# A minibinder against deoxyribose-phosphate aldolase

The starting design was an 89-residue helical minibinder that laid its third helix across glycine-rich loops of deoxyribose-phosphate aldolase from *Thermococcus kodakarensis*. All structures and binding effects described here were computed, not measured.

Target sequence: MNKREIARYIDQTNLKPYATKEDIIKLCDEAIEYGFYAVCVNPYRVKLAKDYLREKNADVKVASVIGFPLGATPTEVKVFEAKRALEDGADELDMVINIGALKDKDYEYVKNDIAEVVKVAHERGAKVKVIIETCYLTEEEKVKACELAKEAGADFVKTSTGFGTGGATVEDVRLMRKVVGPEMGVKAAGGIRTYEQALEMIEAGANRIGTSSGVKIVEGAPDE

Starting binder sequence: RNSFFSSGSGPLSEEERRALAAAIAQALAQNGMSVEEYYAKFQAAENGEFEEGSHEKQEFEQGVENFLDNYDVDEEQFKSVMEQLYRAQ

Computed backbone of the complex, before any changes:
Amino acid sequence: MNKREIARYIDQTNLKPYATKEDIIKLCDEAIEYGFYAVCVNPYRVKLAKDYLREKNADVKVASVIGFPLGATPTEVKVFEAKRALEDGADELDMVINIGALKDKDYEYVKNDIAEVVKVAHERGAKVKVIIETCYLTEEEKVKACELAKEAGADFVKTSTGFGTGGATVEDVRLMRKVVGPEMGVKAAGGIRTYEQALEMIEAGANRIGTSSGVKIVEGAPDE
Amino acid sequence: RNSFFSSGSGPLSEEERRALAAAIAQALAQNGMSVEEYYAKFQAAENGEFEEGSHEKQEFEQGVENFLDNYDVDEEQFKSVMEQLYRAQ
């Protein structure tokens, strides 16, 4: 896979709590230069990123995280956060499921939590990626979380926040792709730093990569 | 400079080591993992006790990468602080 091709899989990410305006501008400039699909930022930074990319007339999407990283907030709070990010120009939302509710087997709650975020996003033509945080889940729970995300109408399932004690694995990406089928998106995130790592996740079934190391990944790719 | 620590690439100061140790302990607690449990996994990885190519090995290694990225530290700095944190238990 050449540099141009793999760049279109990348959500170039900075979710550090201390990220400054200058850090977000740098992130956007990297996305423009390398041809990344999107930047992924905290909700506070969505407007800055979107305004800057629009001023540059750049074909780069803005993704915002929602209920991140713990997922342990009430649905109405996630919806409010989602609405604000959408108002500020987010094109995609990366929301975290309520992991505790999943472990309680309160599947209607987990599904409705996702569906309410999906509803407000789709009204604005935005997409929703659902982070299941695979490092906290058993295989059965991974399957169930992906099924609930699909039933709720989400656009992607996503492996990891990047803040957990585990990250993306080939086994989990294959499982998630198997559960959601060939058409729904699968995003691998957490610990992906090299071209070889990104390529193995794509070969396992991911069609989006979340990483802070997009420049390193593209520079490690063949030229053609 | 936009790193978690001001020192950059050199050895961490005592204050920076203490701050990183506290951050790691808090992150582990939020993830429901004790320092002892996490350090045991770290030691297992160093000793080659994970099966090569296993899900467990990849998941743990990717988790370590999360810490390195989130705190702008290298493996040696992280290992040093983990040893300090473990001894303080």

Along helix 3, binder H55, Q58 and E59 sat around target T169, while binder Q62 and N66 hydrogen-bonded to the target's loop backbone. Binder E65 and D69 formed salt bridges with target R193, and binder N70 and D72 reached target F163 and K16, respectively. From helix 1, binder N31 met target Y136, and near the N-terminus binder F4 rested on target Y18.

Each mutant was made from, and compared with, the working design, meaning the best one so far. Substitutions always refer to the binder.

## Helix 3 and the glycine-rich loops

Introduced into the starting design, N31M, M33W, H55Y and Q62W produced a large loss in predicted binding. The mutant could not be placed reliably on the target. Binder Q62 had hydrogen-bonded to the backbone of target A168, G190 and G191, where a bulky indole would plausibly fit poorly, although any of the four substitutions could have contributed.

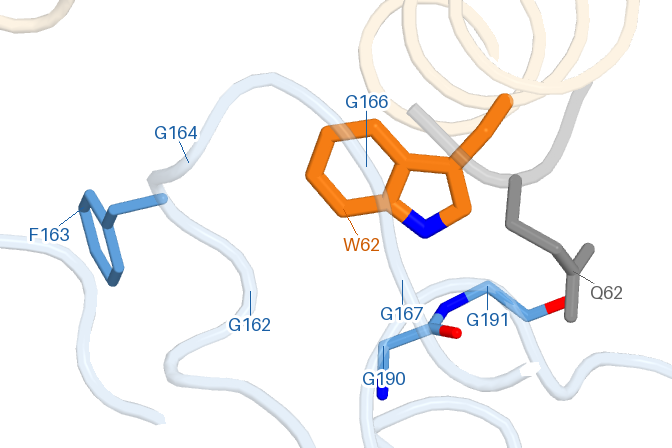
Q62W near target G162 to G164, G190 and G191, with the old side chain gray, the new one orange and target residues blue. Dashes in these pictures mark polar contacts in a single prediction; a bond that most other predictions lack is treated as absent in the text.

With A27M, F67Y and N70M, expected affinity stayed about the same, and the starting design was retained. Binder M27 gained contact with target T165, whereas binder Y67 found no lasting partner. Binder M70 still lay against target F163 but gave up the asparagine's hydrogen bond to the G162 backbone. Small gains and losses may have cancelled.

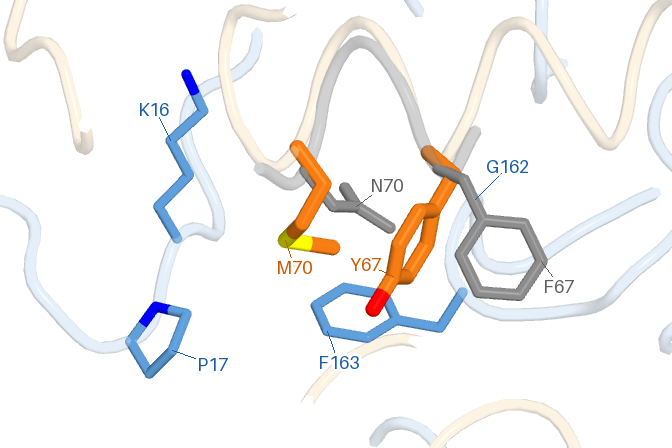
N70M and F67Y with target K16, P17, G162 and F163.

Per the model, N31F, E65S and N66L sharply lowered affinity. No dependable bound arrangement emerged. Binder N66 had hydrogen-bonded to the backbone of target G164, G166 and G191, which a leucine side chain cannot do. The groups that engaged target Y136 and R193 were removed at the same time, so the cause could not be narrowed further.

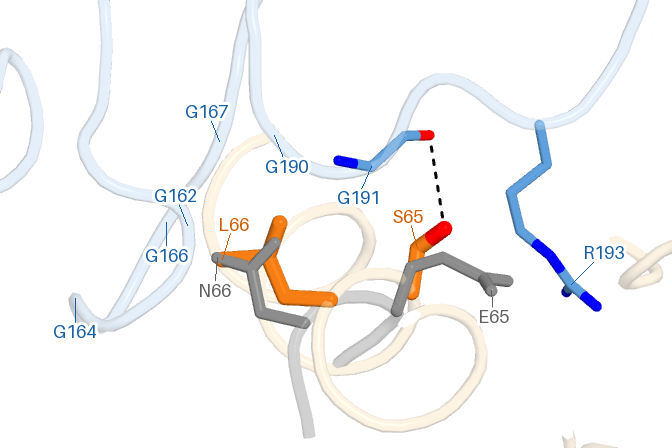
N66L and E65S with target G162, G164, G166, G191 and R193.

The computed verdict on Q30F, Q62N and E65N was greatly improved binding, and this mutant became the working design. Binder Q30 had only grazed target Y136, but F30 settled against target L70, making a hydrophobic contact. The shorter binder N62 kept the hydrogen bond to the target A168 backbone and exchanged those to G190 and G191 for one to Q197. Binder N65 traded the salt bridge with target R193 for a hydrogen bond to the G191 backbone. Short amides may suit these loops because glycine leaves the main chain accessible, though no substitution was tested alone.

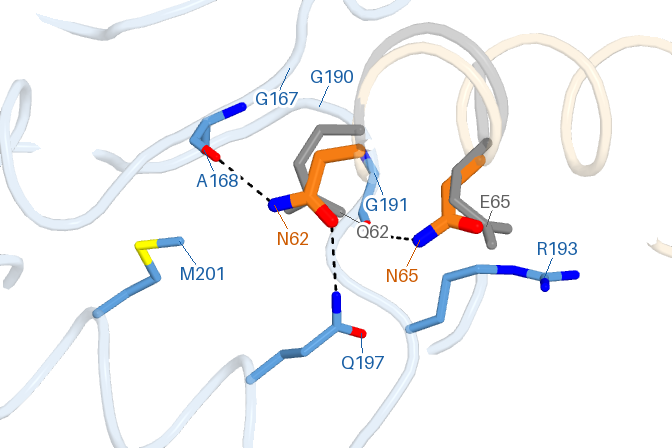
Q62N and E65N with target A168, G190, G191, R193 and Q197.

## The flanks at target E200 and F163

The predicted binding outlook for A27M, Q58E and N70M was neutral, so they were not kept. Both binder methionines lay against target F163. Binder E58 retained the hydrogen bond to the target V170 backbone and added packing there, but a hydrogen bond to target E200 gave way to a close approach of negative charges.

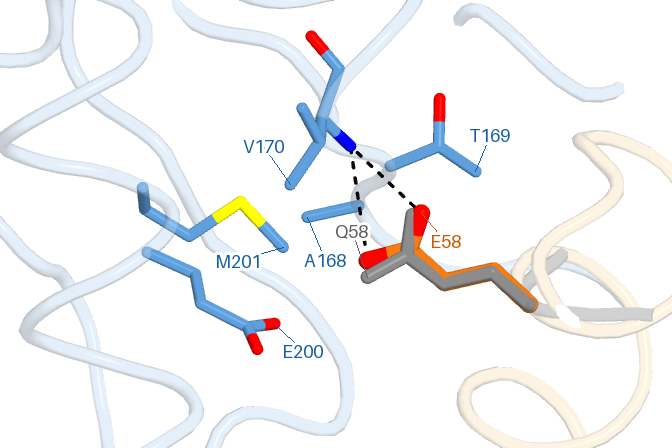
Q58E with target T169, V170, E200 and M201.

When A27M, F67Y and N70M were introduced into the current working design, the model showed slightly tighter binding, and all three were carried forward. Binder F67 had by now come to rest on target T165, and Y67 added hydrogen bonds to the backbone of target F163, G164 and T165. Binder M27 only brushed target F163, while binder M70 stayed against it. The same set had been neutral in the starting design, suggesting that the intervening changes had brought the tyrosine hydroxyl within reach of the loop.

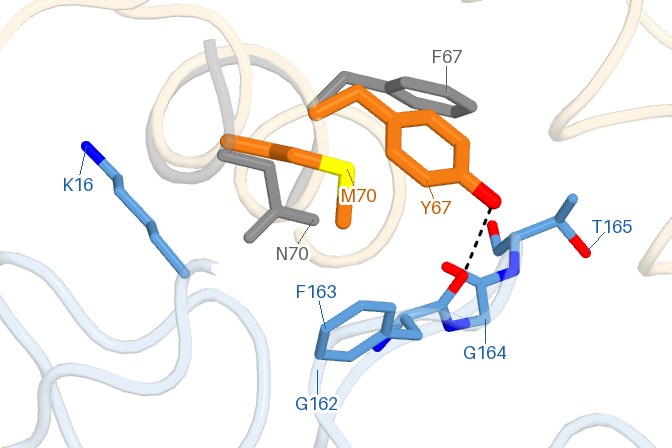
N70M and F67Y with target K16 and G162 to T165.

Added to this working design, A19V, A44K, Q58E and M82L produced a slight gain in predicted binding and were adopted. Binder positions 19, 44 and 82 had no persistent target contact before or after. Binder E58 again gained packing on target V170 while sitting near the like charge of E200. The contacts did not clearly explain the gain.

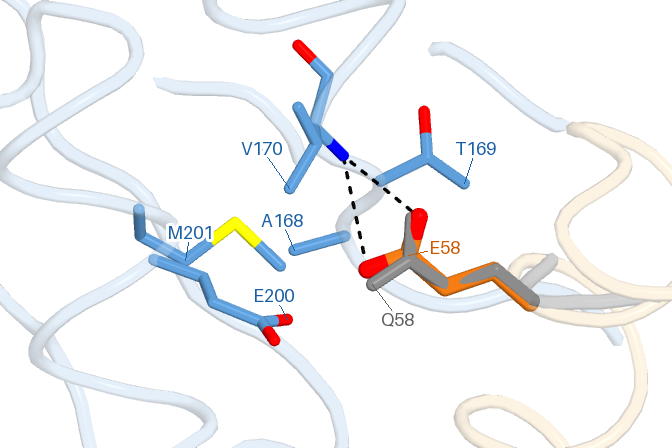
Q58E beside target A168 to V170, E200 and M201.

With N31S, F50Y, E58Q and Y67V, expected affinity decreased. Binder Q58 recovered its hydrogen bond to target E200, and binder Y50 remained off the interface. However, binder S31 no longer reached target Y136, and binder V67 lost the tyrosine's hold on target F163 to T165. Shortening these two side chains was the likeliest cause.

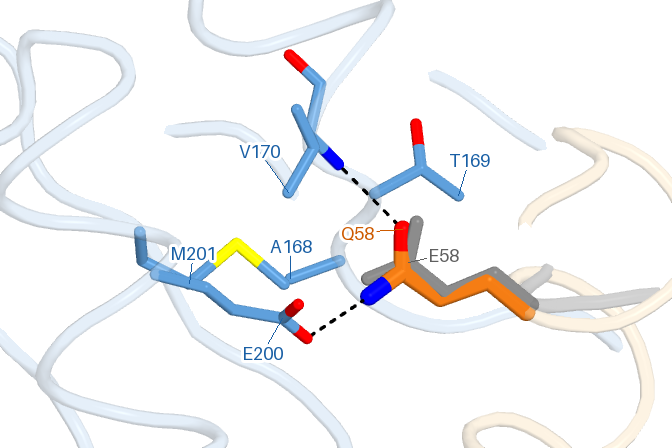
E58Q with target T169, V170, E200 and M201.

According to the model, M33L, E58H, N62V and G63S greatly lowered affinity. The binder's placement became too uncertain to assign contacts. Valine could not reproduce the hydrogen bonds of binder N62 to target A168 and Q197. Binder G63 had also skimmed target G164 to G167, where even a serine might have been crowded.

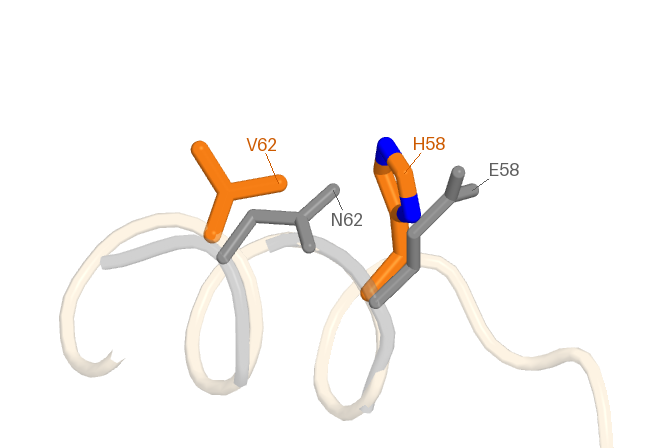
N62V and E58H, with the old binder laid onto the new pose.

## Around target Y136, T169 and R193

For N31Y, H55R and L68W, the computed verdict was much weaker binding. Binder Y31 exchanged the hydrogen bond to target Y136 for one to E133 and packed broadly. Binder R55 formed salt bridges with target E171 and D172, but lost the hydrogen bond to T169 and approached the positive K142. Binder W68 hardly reached target R193, on which the leucine had rested. The contacts alone did not account for so large a loss.

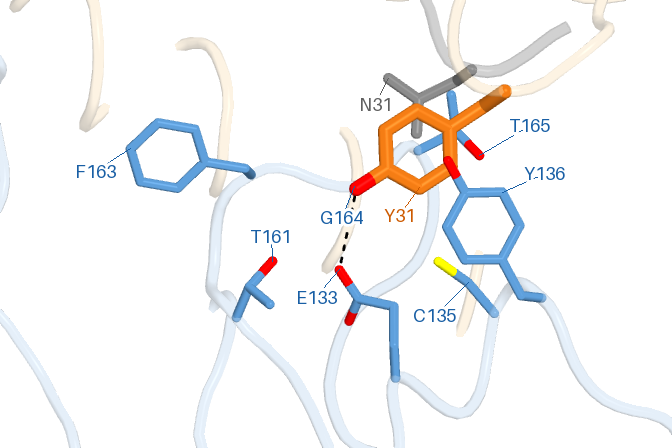
N31Y with target E133, C135, Y136 and F163 to T165.

The modelled binding outlook for E58Q, N65D and M70F was essentially unchanged, and the working design stood. Binder Q58 hydrogen-bonded to target E200, binder D65 formed a salt bridge with target R193, and binder F70 spread over target K16, P17 and F163. These gains may have been offset, since binder positions 65 and 66 both lost hydrogen bonds to the target G191 backbone.

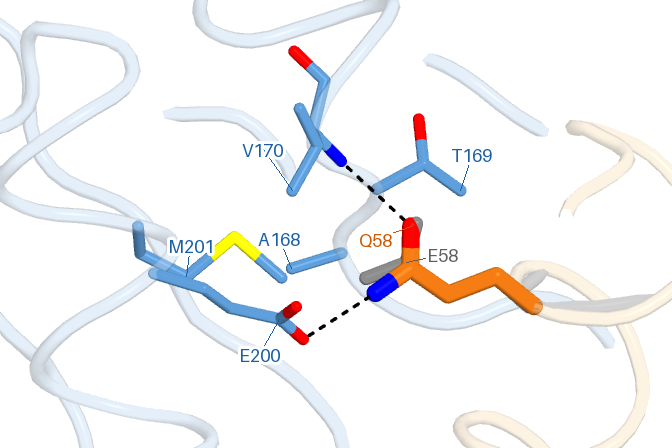
E58Q beside target A168 to V170, E200 and M201.

Introducing H55P, K57R, E58Q and E59A led to looser predicted binding. Binder P55 lost the hydrogen bond to target T169, and binder A59 lost the glutamate's packing on target C135, G166 and T169. Binder R57 made no lasting contact. Removing the like charges near target E200 and D172 apparently did not compensate.

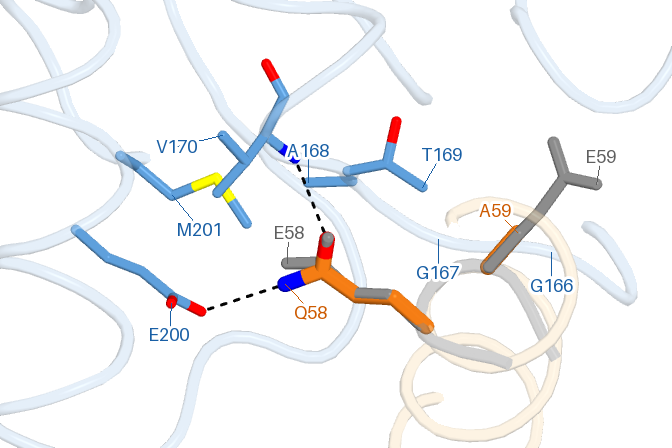
E59A and E58Q with target G166 to V170 and E200.

Placed in the working design, R1K, N31L and N65Q produced a large loss in computed binding. No trustworthy pose was obtained. Binder R1 had been marginal to the interface, so suspicion fell on the others. Leucine lacked the amide with which binder N31 bonded to target Y136, and glutamine may have been too long to engage target G191 and R193 as binder N65 had.

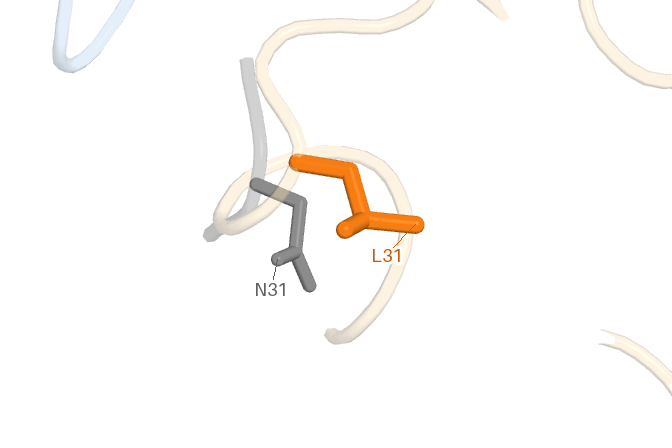
N31L, with the old binder superimposed on the new pose.

## Target L70 and the surface near C135

With V19L, F30I and L68E, affinity was expected to fall. Binder L19 stayed clear of the target, and binder I30 only grazed target L70, where the phenylalanine had packed. Binder E68 gained a salt bridge with target R193, but binder N66 and Y67 lost hydrogen bonds to target G164. The new charge pair seemed a poor exchange for the lost packing and backbone bonds.

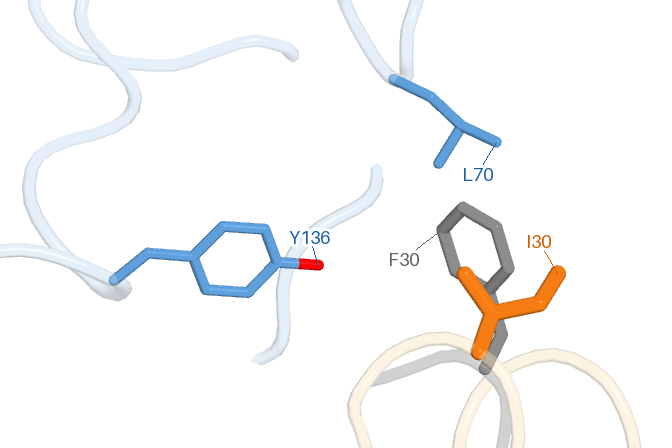
F30I with target L70 and Y136.

In the model, R1W, F4I, E59Y and D72G lowered affinity severely. Binder Y59 gained hydrogen bonds to target T134, K142 and D172, and binder W1 lay on target P17 and Y18. Meanwhile, binder I4 lost contact with target Y18, and binder G72 lost the salt bridge to target K16. These losses, or the strain of accommodating the tyrosine, may have outweighed the gains.

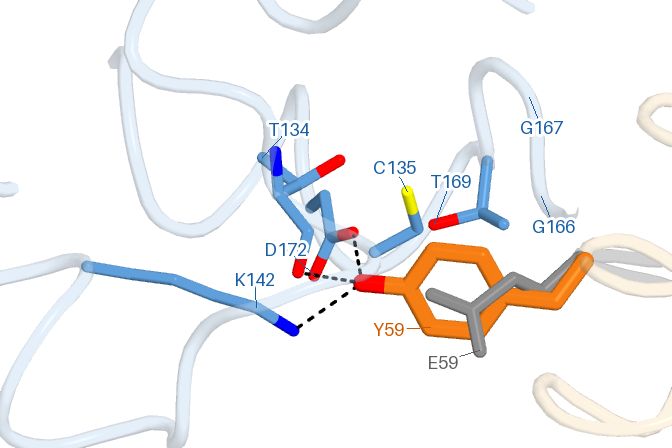
E59Y with target T134, C135, K142, T169 and D172.

The predicted verdict on S13T, E58Q, E59A and Y67F was weaker binding. Binder T13 lay off the interface, and binder Q58 again bonded to target E200. Binder A59 kept only its main-chain hydrogen bond to target G167. Binder F67 still rested on target T165 but, lacking the hydroxyl, no longer bonded to the loop backbone. Either of the last two changes could have explained the decline.

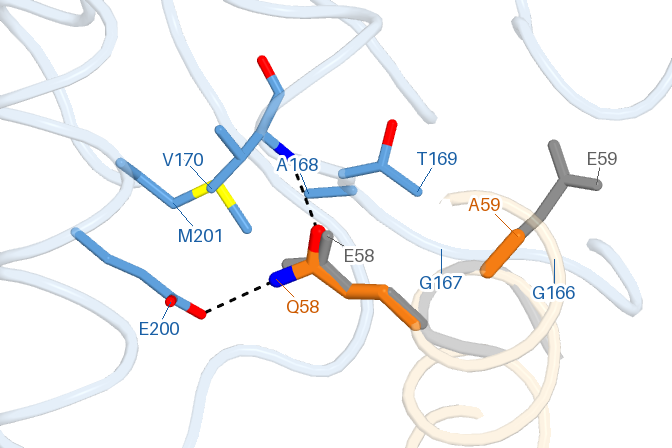
E59A and E58Q beside target G166 to V170, E200 and M201.

## What the target asks of a binder

The best design overall was the seventh mutant, which had accumulated A19V, A27M, Q30F, A44K, Q58E, Q62N, E65N, F67Y, N70M and M82L. It was predicted to bind far better than the start, with moderate confidence in the modelled interface.

Final binder sequence: RNSFFSSGSGPLSEEERRVLAAAIAQMLAFNGMSVEEYYAKFQKAENGEFEEGSHEKEEFENGVNNYLDMYDVDEEQFKSVLEQLYRAQ

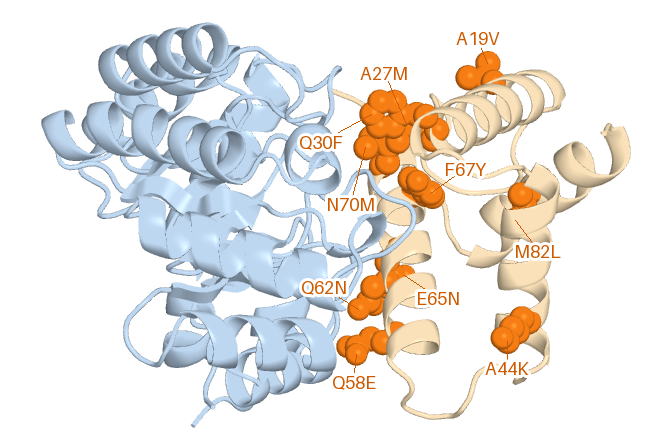
The whole final complex, with the target pale blue, the binder pale orange and side chains that differ from the start as orange spheres.

Because substitutions always came in groups, preferences at single positions remained inferences. At the centre, the predictions favored a helix offering hydrogen bonds to the target's exposed loop backbone, through asparagines at binder positions 62, 65 and 66 and tyrosine at 67, with glycine leaving room at 63. On helix 1, they favored binder F30 against target L70 and binder N31 against target Y136. Every mutant that replaced N31 fared worse.

Toward the edges, the favored designs kept binder H55 and E59 on target T169, binder L68 and D69 at target R193, binder D72 paired with target K16, and binder F4 on target Y18. There appeared to be latitude for glutamine or glutamate at binder position 58, aspartate at 65, and asparagine, methionine or phenylalanine at 70.

The predictions argued against hydrophobic replacements for the binder's amides at 31, 62 and 66, and against trimming its side chains at 30, 59 and 67. They also gave no reward for extra salt bridges or larger aromatic rings when established packing and backbone hydrogen bonds were lost along the way.